Side-chain swaps in an antibody Fv against a helix-turn-helix protein

The target is a helix-turn-helix domain-containing protein from Lactobacillales.

Target sequence, possibly a single domain of the protein: MESLQVQLPNDLREATKTMIGDALSEAIKDVQNKNSFPPYLNKGEASAYCGVSRGVFNAWLKKYDIPTIQIDGVSRFRRKALDEFMQQHEK

Starting Fv, numbered sequentially along each chain: VH: EVKLLESGGGLVQPGGSQKLSCAASGFEFPFFTMSWVRQAPGKGLEWIGEIDTFSFTINYTPSLKDKFIISRDNAKNTLYLQMSKVRSEDTALYYCARQLRKRLEYWGQGTTLTVSS VL: DIVMTQAAFSNPVTLGTSASISCRSSKSLDGLDGDTYLYWYLQKPGQSPQLLIYQATERFSGVPDRFSSSGSGTDFTLRISRVEAEDVGVYYCAQHLSLPMTFGGGTKLEIK

Here is the predicted structure of the unmutated complex.
Amino acid sequence: MESLQVQLPNDLREATKTMIGDALSEAIKDVQNKNSFPPYLNKGEASAYCGVSRGVFNAWLKKYDIPTIQIDGVSRFRRKALDEFMQQHEK
Amino acid sequence: EVKLLESGGGLVQPGGSQKLSCAASGFEFPFFTMSWVRQAPGKGLEWIGEIDTFSFTINYTPSLKDKFIISRDNAKNTLYLQMSKVRSEDTALYYCARQLRKRLEYWGQGTTLTVSS
Amino acid sequence: DIVMTQAAFSNPVTLGTSASISCRSSKSLDGLDGDTYLYWYLQKPGQSPQLLIYQATERFSGVPDRFSSSGSGTDFTLRISRVEAEDVGVYYCAQHLSLPMTFGGGTKLEIK
């Protein structure tokens, strides 16, 4: 009689742990690469998010009223507003 | 040249509704915050509210929040103020203004709303 | 709400002399960003308001250099160094540091 008693042997458990660890590491890298910017950015982060120098971003701010959130004179840029700003200038 | 032209004023009955328009030209309307300000006869200026460039945020003077609705149509370069349940104290000259970094740089000529008793 | 206070009338002035208009806020208008969120608007008789000064000291485009503004915190002054007949009107200070934006009651400039 061949009863396949598959207890998770130590080798299978270790292989499973390694695969889960590898998959988790890849998922963390993917999240880190995709979401390197917070949903509310300061000016330096906003210029970097748009892929321009601080000077170019300042010129945009002088010309356009890019939406900001202001609390007691501290400004933050909503990431979705930067996305919309960039999208509205696409050809 | 920046131009703002308000319209839609006139005589309304107390408890009625009215929609004001502000037609914009001479600038890239979608990229500016727009504001409404009113002035009762013989009185000073009162800020009503503002709507940002992509309508992410609409802010109101708190006492007016449930009476007024600000909207915009960027395809038509037009700002709107919807008013409901108007009262005699809403009789005023209503201005729209183009805003850049918190300053109201350009103002329209205003449109008069008169609420009869 | 930040209350903006100004006198309803300035002292009448002679053409060619200087005038000063004061404004006080109930809270500091100095932002954490180092800017001051005080604004001056002029409403000439029968006209819409027009921007004169932003960020407490900066003249808007086309505003003559005889207009100047000073102050920080809660106390502000608009000065007109050589008053002309076209300067007649009501001067409003305003704050836009905190919502809602608020205006002073306006100061009427009168010529003797």

All structures and binding effects described here are computed, and only experiments could confirm them.

The first variant carries heavy-chain T33S, at a CDR-H1 threonine that hydrogen-bonds to target D65. It comes out about level with the starting design in the prediction and is not kept. Serine makes the same hydrogen bond, which suggests that the hydroxyl does the work and that threonine's methyl group adds little in this setting.

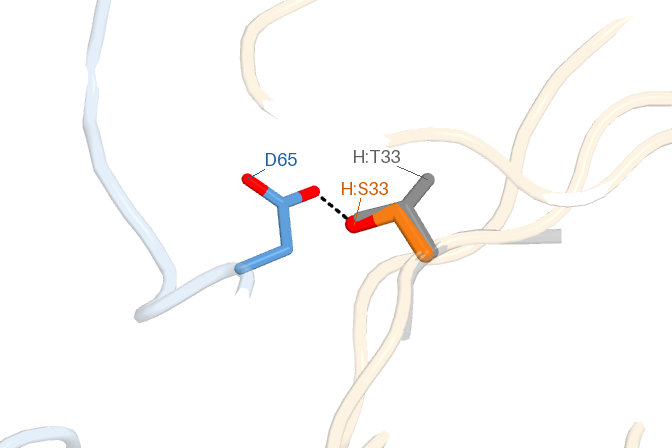
Heavy-chain T33S beside target D65, with the old side chain in gray, the new one in orange and target residues in blue. Throughout, dashed lines are the polar contacts of just the one model drawn; the text follows the consensus of the predictions, so the two can differ.

Heavy-chain F54R replaces a CDR-H2 phenylalanine that lies against target P67, E84, F85 and Q88. The prediction puts this variant behind the starting design. It has no reliable modelled placement, so its contacts cannot be read. Arginine could in principle pair with target E84, but a flexible, charged chain is probably a poor substitute for a ring resting on proline and phenylalanine.

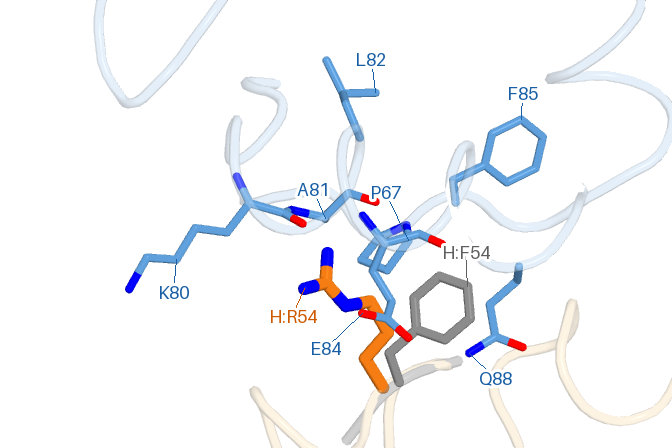
Heavy-chain F54R, overlaid on the earlier design's pose, near target P67, E84, F85 and Q88.

Heavy-chain T53A+T57E changes two CDR-H2 threonines: T53 rests against target D65 and P67, and T57 hydrogen-bonds to target R78. The pair comes out far ahead in the prediction and becomes the running best. A53 keeps only the P67 contact, while E57 lies along R78 and forms a salt bridge with it. Elsewhere, heavy-chain K102 gains a hydrogen bond to target Q70. Giving the arginine an oppositely charged partner is a plausible source of the gain, and a smaller residue at 53 may ease the fit, but neither swap is tested alone.

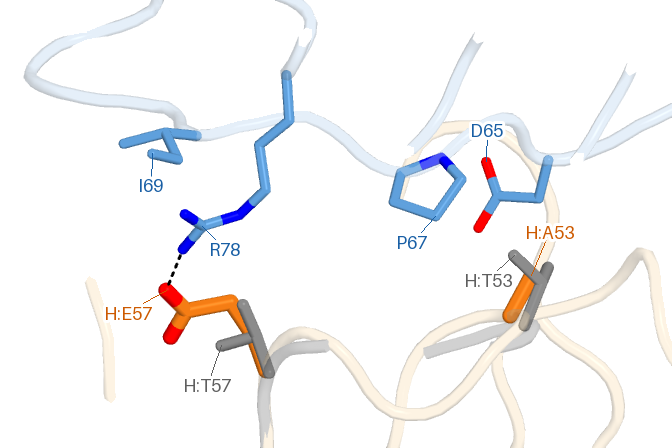
Heavy-chain T53A+T57E with target D65, P67, I69 and R78.

On this new background, heavy-chain F54W enlarges the ring that meets target P67, E84, F85 and Q88. The variant falls far behind the running best in the prediction. The modelled arrangement is too uncertain to assign contacts. One possibility is that the bulkier indole fits this surface less well than a phenyl ring.

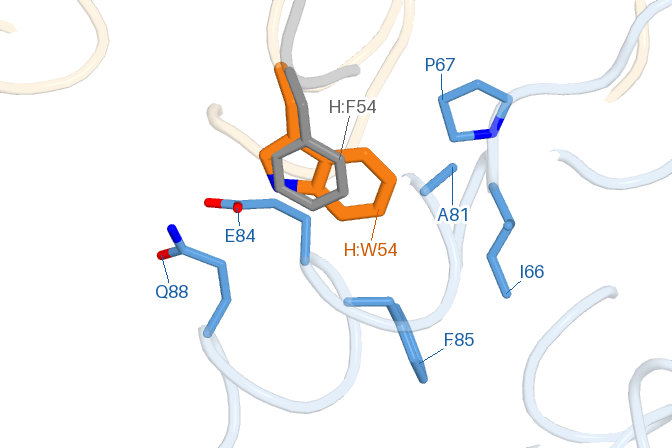
Heavy-chain F54W among target P67, A81, E84, F85 and Q88.

Light-chain Y37F removes the hydroxyl from a CDR-L1 tyrosine that touches target G73 and hydrogen-bonds to its backbone. This variant comes out ahead in the prediction, and the swap is carried forward. F37 now lies against target Q70 as well as G73, light-chain L97 gains a backbone hydrogen bond to Q70, and light-chain D33 shifts from G73 to target V74. Heavy-chain K102 loses its hydrogen bond to Q70, and heavy-chain F54 loses touch with target Q88. The tyrosine's hydrogen bond appears dispensable, and a plain ring may let the light chain settle more favorably against this part of the target.

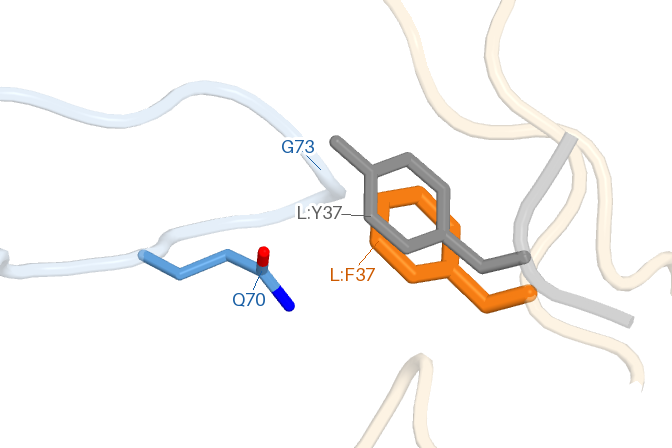
Light-chain Y37F next to target Q70 and G73.

Heavy-chain F54V puts a small, branched side chain in place of the ring, which now contacts target P67, E84 and F85. In the prediction it lands far behind the running best. No dependable binding geometry emerges. Valine is nonpolar but probably too short to cover the same surface, so hydrophobic character alone does not seem sufficient.

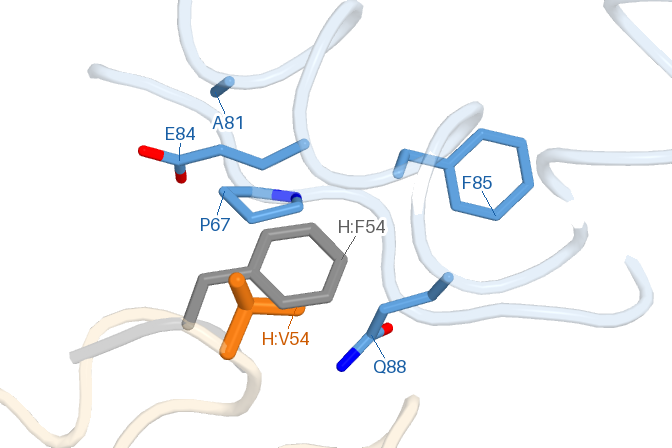
Heavy-chain F54V with target P67, A81, E84, F85 and Q88.

Light-chain F37I+L97M alters both the ring lying against target Q70 and G73 and the CDR-L3 leucine whose backbone hydrogen-bonds to Q70. The combination comes out far behind in the prediction. I37 only grazes G73, and M97 contacts target D72 without the bond to Q70. Light-chain L32 also loses its backbone hydrogen bond with D72, light-chain D33 leaves target V74, and heavy-chain F56 leaves target P67. Losing the flat ring may loosen the light chain's hold on this loop, although the methionine could share the responsibility.

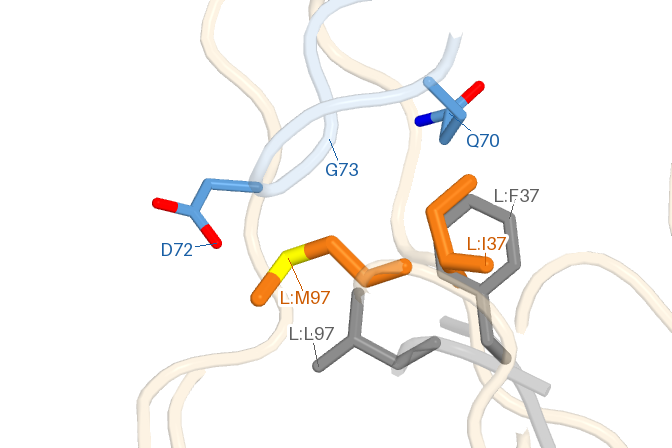
Light-chain F37I+L97M around target Q70, D72 and G73.

Heavy-chain F54H offers target P67, E84 and F85 an imidazole in place of the phenyl ring they contact. The prediction leaves it far behind the running best, and the variant cannot be placed with confidence. Histidine is flat and aromatic but also smaller and more polar, which probably suits the nonpolar faces of P67 and F85 poorly.

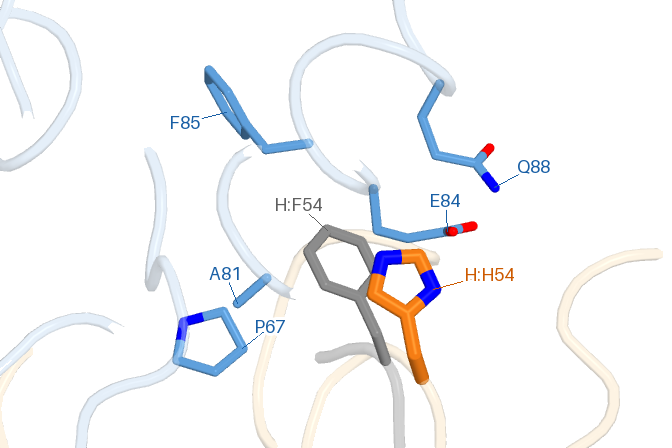
Heavy-chain F54H, overlaid on the earlier design's pose, near target P67, E84 and F85.

Heavy-chain L100F introduces a ring at a CDR-H3 leucine that sits against target Y64 and D65. This variant ends up far behind in the prediction. F100 retains both contacts and reaches target K62, and heavy-chain E28 gains a salt bridge with target K63. However, heavy-chain F32 comes away from target K63 and Y64, and heavy-chain F56 from target P67. The larger side chain may win its extra contact by displacing the other loops, a reminder that new contacts need not mean a better fit.

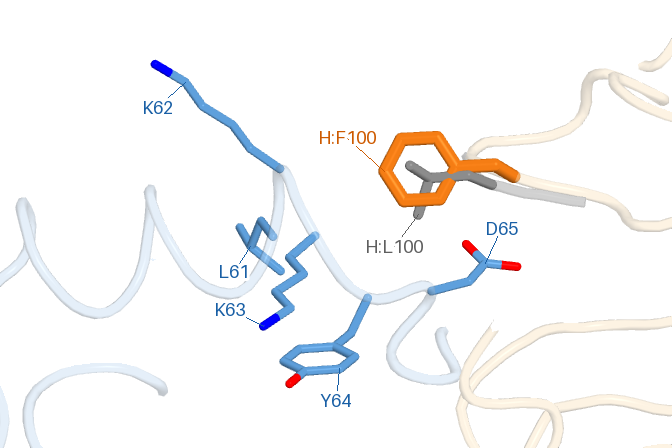
Heavy-chain L100F alongside target L61 through D65.

Heavy-chain T33S is next made on the current running best, where the threonine still hydrogen-bonds to target D65. Here it comes out ahead in the prediction and is kept. Serine preserves that bond with no other change in contacts, so the contacts do not explain the gain. The same swap makes no clear difference in the starting design, which suggests that its value depends on the swaps adopted since.

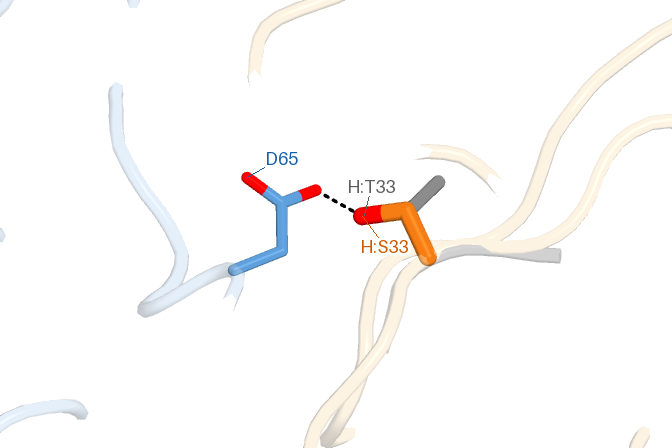
Heavy-chain T33S with target D65.

Heavy-chain R101I replaces a CDR-H3 arginine that hydrogen-bonds to the backbone of target L61 and Y64, leans on L61 and D65, and holds D65 through both a salt bridge and a backbone hydrogen bond. The variant drops far behind the running best in the prediction. Only the backbone bond to D65 survives, as it needs no particular side chain. Isoleucine has neither the charge nor the side-chain donors for the other polar contacts, which likely accounts for the loss.

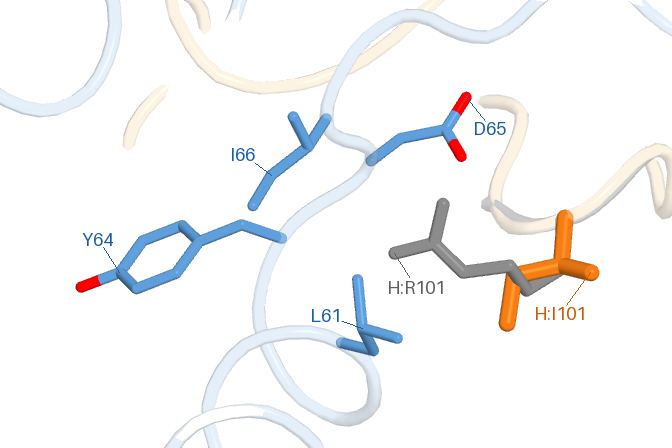
Heavy-chain R101I with target L61, Y64, D65 and I66.

Heavy-chain E28D+F54N shortens a CDR-H1 glutamate that touches and hydrogen-bonds to target Y64, and puts an amide where the phenyl ring meets target P67, E84 and F85. Together the swaps come out far behind in the prediction. The model gives no trustworthy position for either residue. A cost from asparagine would agree with the other swaps at 54, and aspartate may fall short of Y64, but the two effects cannot be separated.

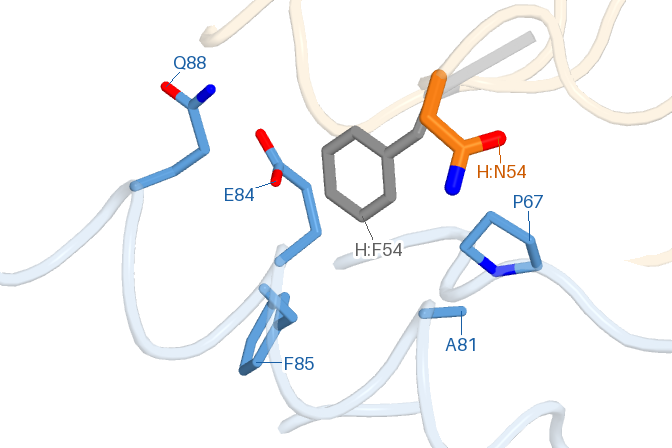
Heavy-chain F54N, overlaid on the earlier design's pose, near target P67, E84 and F85.

The variant heavy-chain F32K + light-chain F37L exchanges two rings, the first in contact with target K63 and the second with target Q70 and G73. It trails far behind the running best in the prediction, and its docking is uncertain. A lysine near K63 could be repelled by the like charge, and leucine may lack the flat surface that phenylalanine offers near G73. Either swap or both could be responsible.

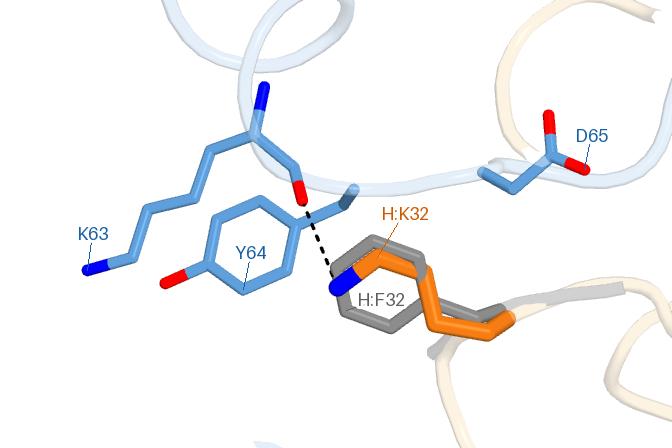
Heavy-chain F32K beside target K63, Y64 and D65.

In heavy-chain F56Y + light-chain L32D, the first swap adds a hydroxyl to a ring lying against target P67, R78, K80 and A81. The second replaces a leucine that touches target D72 and V74 and shares a backbone hydrogen bond with D72. The pair comes out behind in the prediction. Y56 keeps the same neighbors, whereas D32 only skims target D72, G73 and V74. Heavy-chain R101 also loses its salt bridge and close packing with target D65 and its bond to the backbone of target Y64. Placing an acid beside D72 at the expense of a nonpolar contact looks the likelier cause, though the tyrosine cannot be cleared.

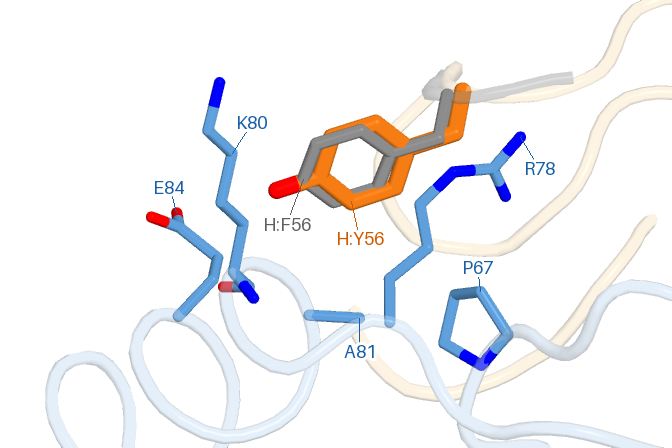
Heavy-chain F56Y among target P67, R78, K80, A81 and E84.

Light-chain G31S adds a side chain to a CDR-L1 glycine that lightly brushes target D72 and G73. The prediction places it behind the running best. S31 makes firmer contact with G73, but light-chain L32 loses its backbone hydrogen bond with D72 and light-chain D33 loses contact with target V74. Glycine may permit a loop shape or a close approach that these neighbors need.

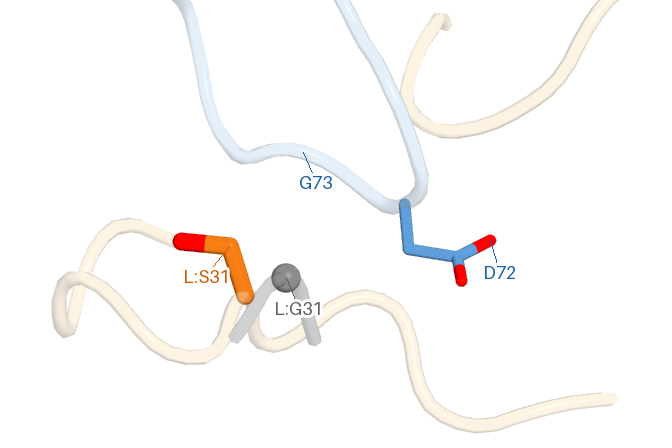
Light-chain G31S next to target D72 and G73.

Heavy-chain F54W is next made on the current running best, where the phenylalanine contacts target P67, E84 and F85. It comes out far behind in the prediction, as it does on the earlier background. This time the tryptophan can be placed, and it touches the same residues plus target Q88. These contacts do not explain the loss, though the repeated outcome suggests that the larger ring is a poor match in shape.

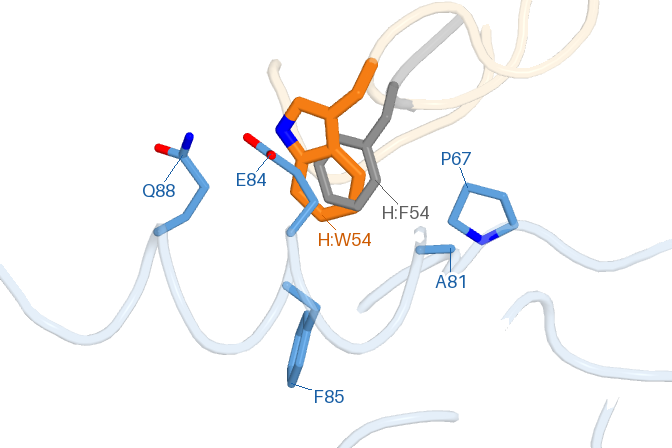
Heavy-chain F54W with target P67, A81, E84, F85 and Q88.

Heavy-chain E28I puts a branched hydrocarbon in place of the glutamate that touches and hydrogen-bonds to target Y64. The variant falls far behind in the prediction, with no well-defined complex to inspect. Isoleucine's side chain cannot accept a hydrogen bond, so losing this polar link is a reasonable but unconfirmed explanation.

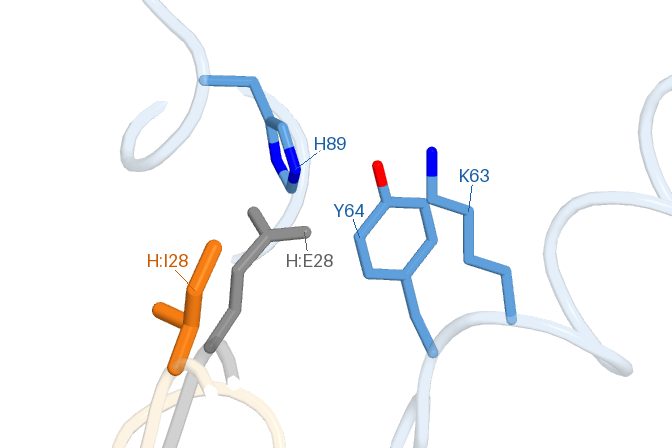
Heavy-chain E28I near target K63, Y64 and H89.

The best design overall carries heavy-chain T33S+T53A+T57E and light-chain Y37F. It comes out far ahead of the starting design in the prediction, and its interface is modelled with confidence.

Final Fv: VH: EVKLLESGGGLVQPGGSQKLSCAASGFEFPFFSMSWVRQAPGKGLEWIGEIDAFSFEINYTPSLKDKFIISRDNAKNTLYLQMSKVRSEDTALYYCARQLRKRLEYWGQGTTLTVSS VL: DIVMTQAAFSNPVTLGTSASISCRSSKSLDGLDGDTFLYWYLQKPGQSPQLLIYQATERFSGVPDRFSSSGSGTDFTLRISRVEAEDVGVYYCAQHLSLPMTFGGGTKLEIK

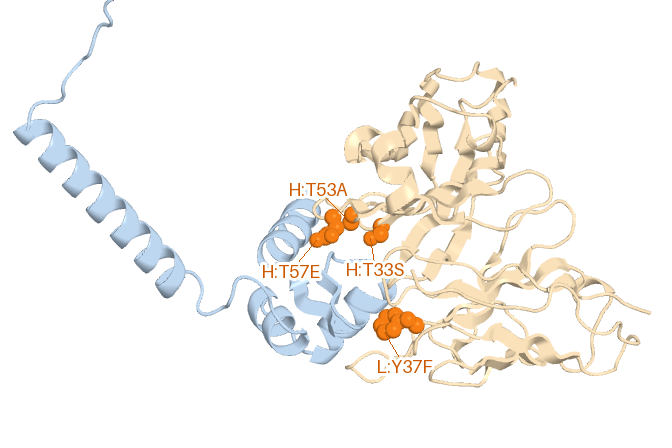
The whole final complex, with the target in pale blue, the binder in pale orange and the side chains that differ from the start as orange spheres.

Against the target surface formed by P67, R78 and the helix from K80 to H89, the predictions favor nonpolar rings with an acid alongside. Heavy-chain F31, F54 and F56 supply the rings, although F31 is never varied and F56 changes only in a pair. Position 54 is the best tested: arginine, tryptophan, valine and histidine each fall behind phenylalanine. Glutamate at heavy-chain 57, facing target R78, is favored jointly with alanine at 53.

Around target L61 to D65, the predictions favor specific polar partners on the heavy chain: arginine at 101 for D65 and the nearby backbone, glutamate at 28 for Y64, and a small hydroxyl side chain at 33, with serine preferred once the other swaps are present. Leucine is favored over phenylalanine at heavy-chain 100.

Along target Q70 to V74, they favor phenylalanine at light-chain 37, glycine at 31 and, on paired evidence only, leucine at 32, whose backbone bonds to target D72. Across the interface, the predictions argue against changing the size or polarity of heavy-chain F54, replacing heavy-chain E28 or R101 with a hydrocarbon side chain, and adding bulk that gains a local contact while neighboring residues lose theirs. More tentatively, they also argue against placing like charges beside target K63 or D72.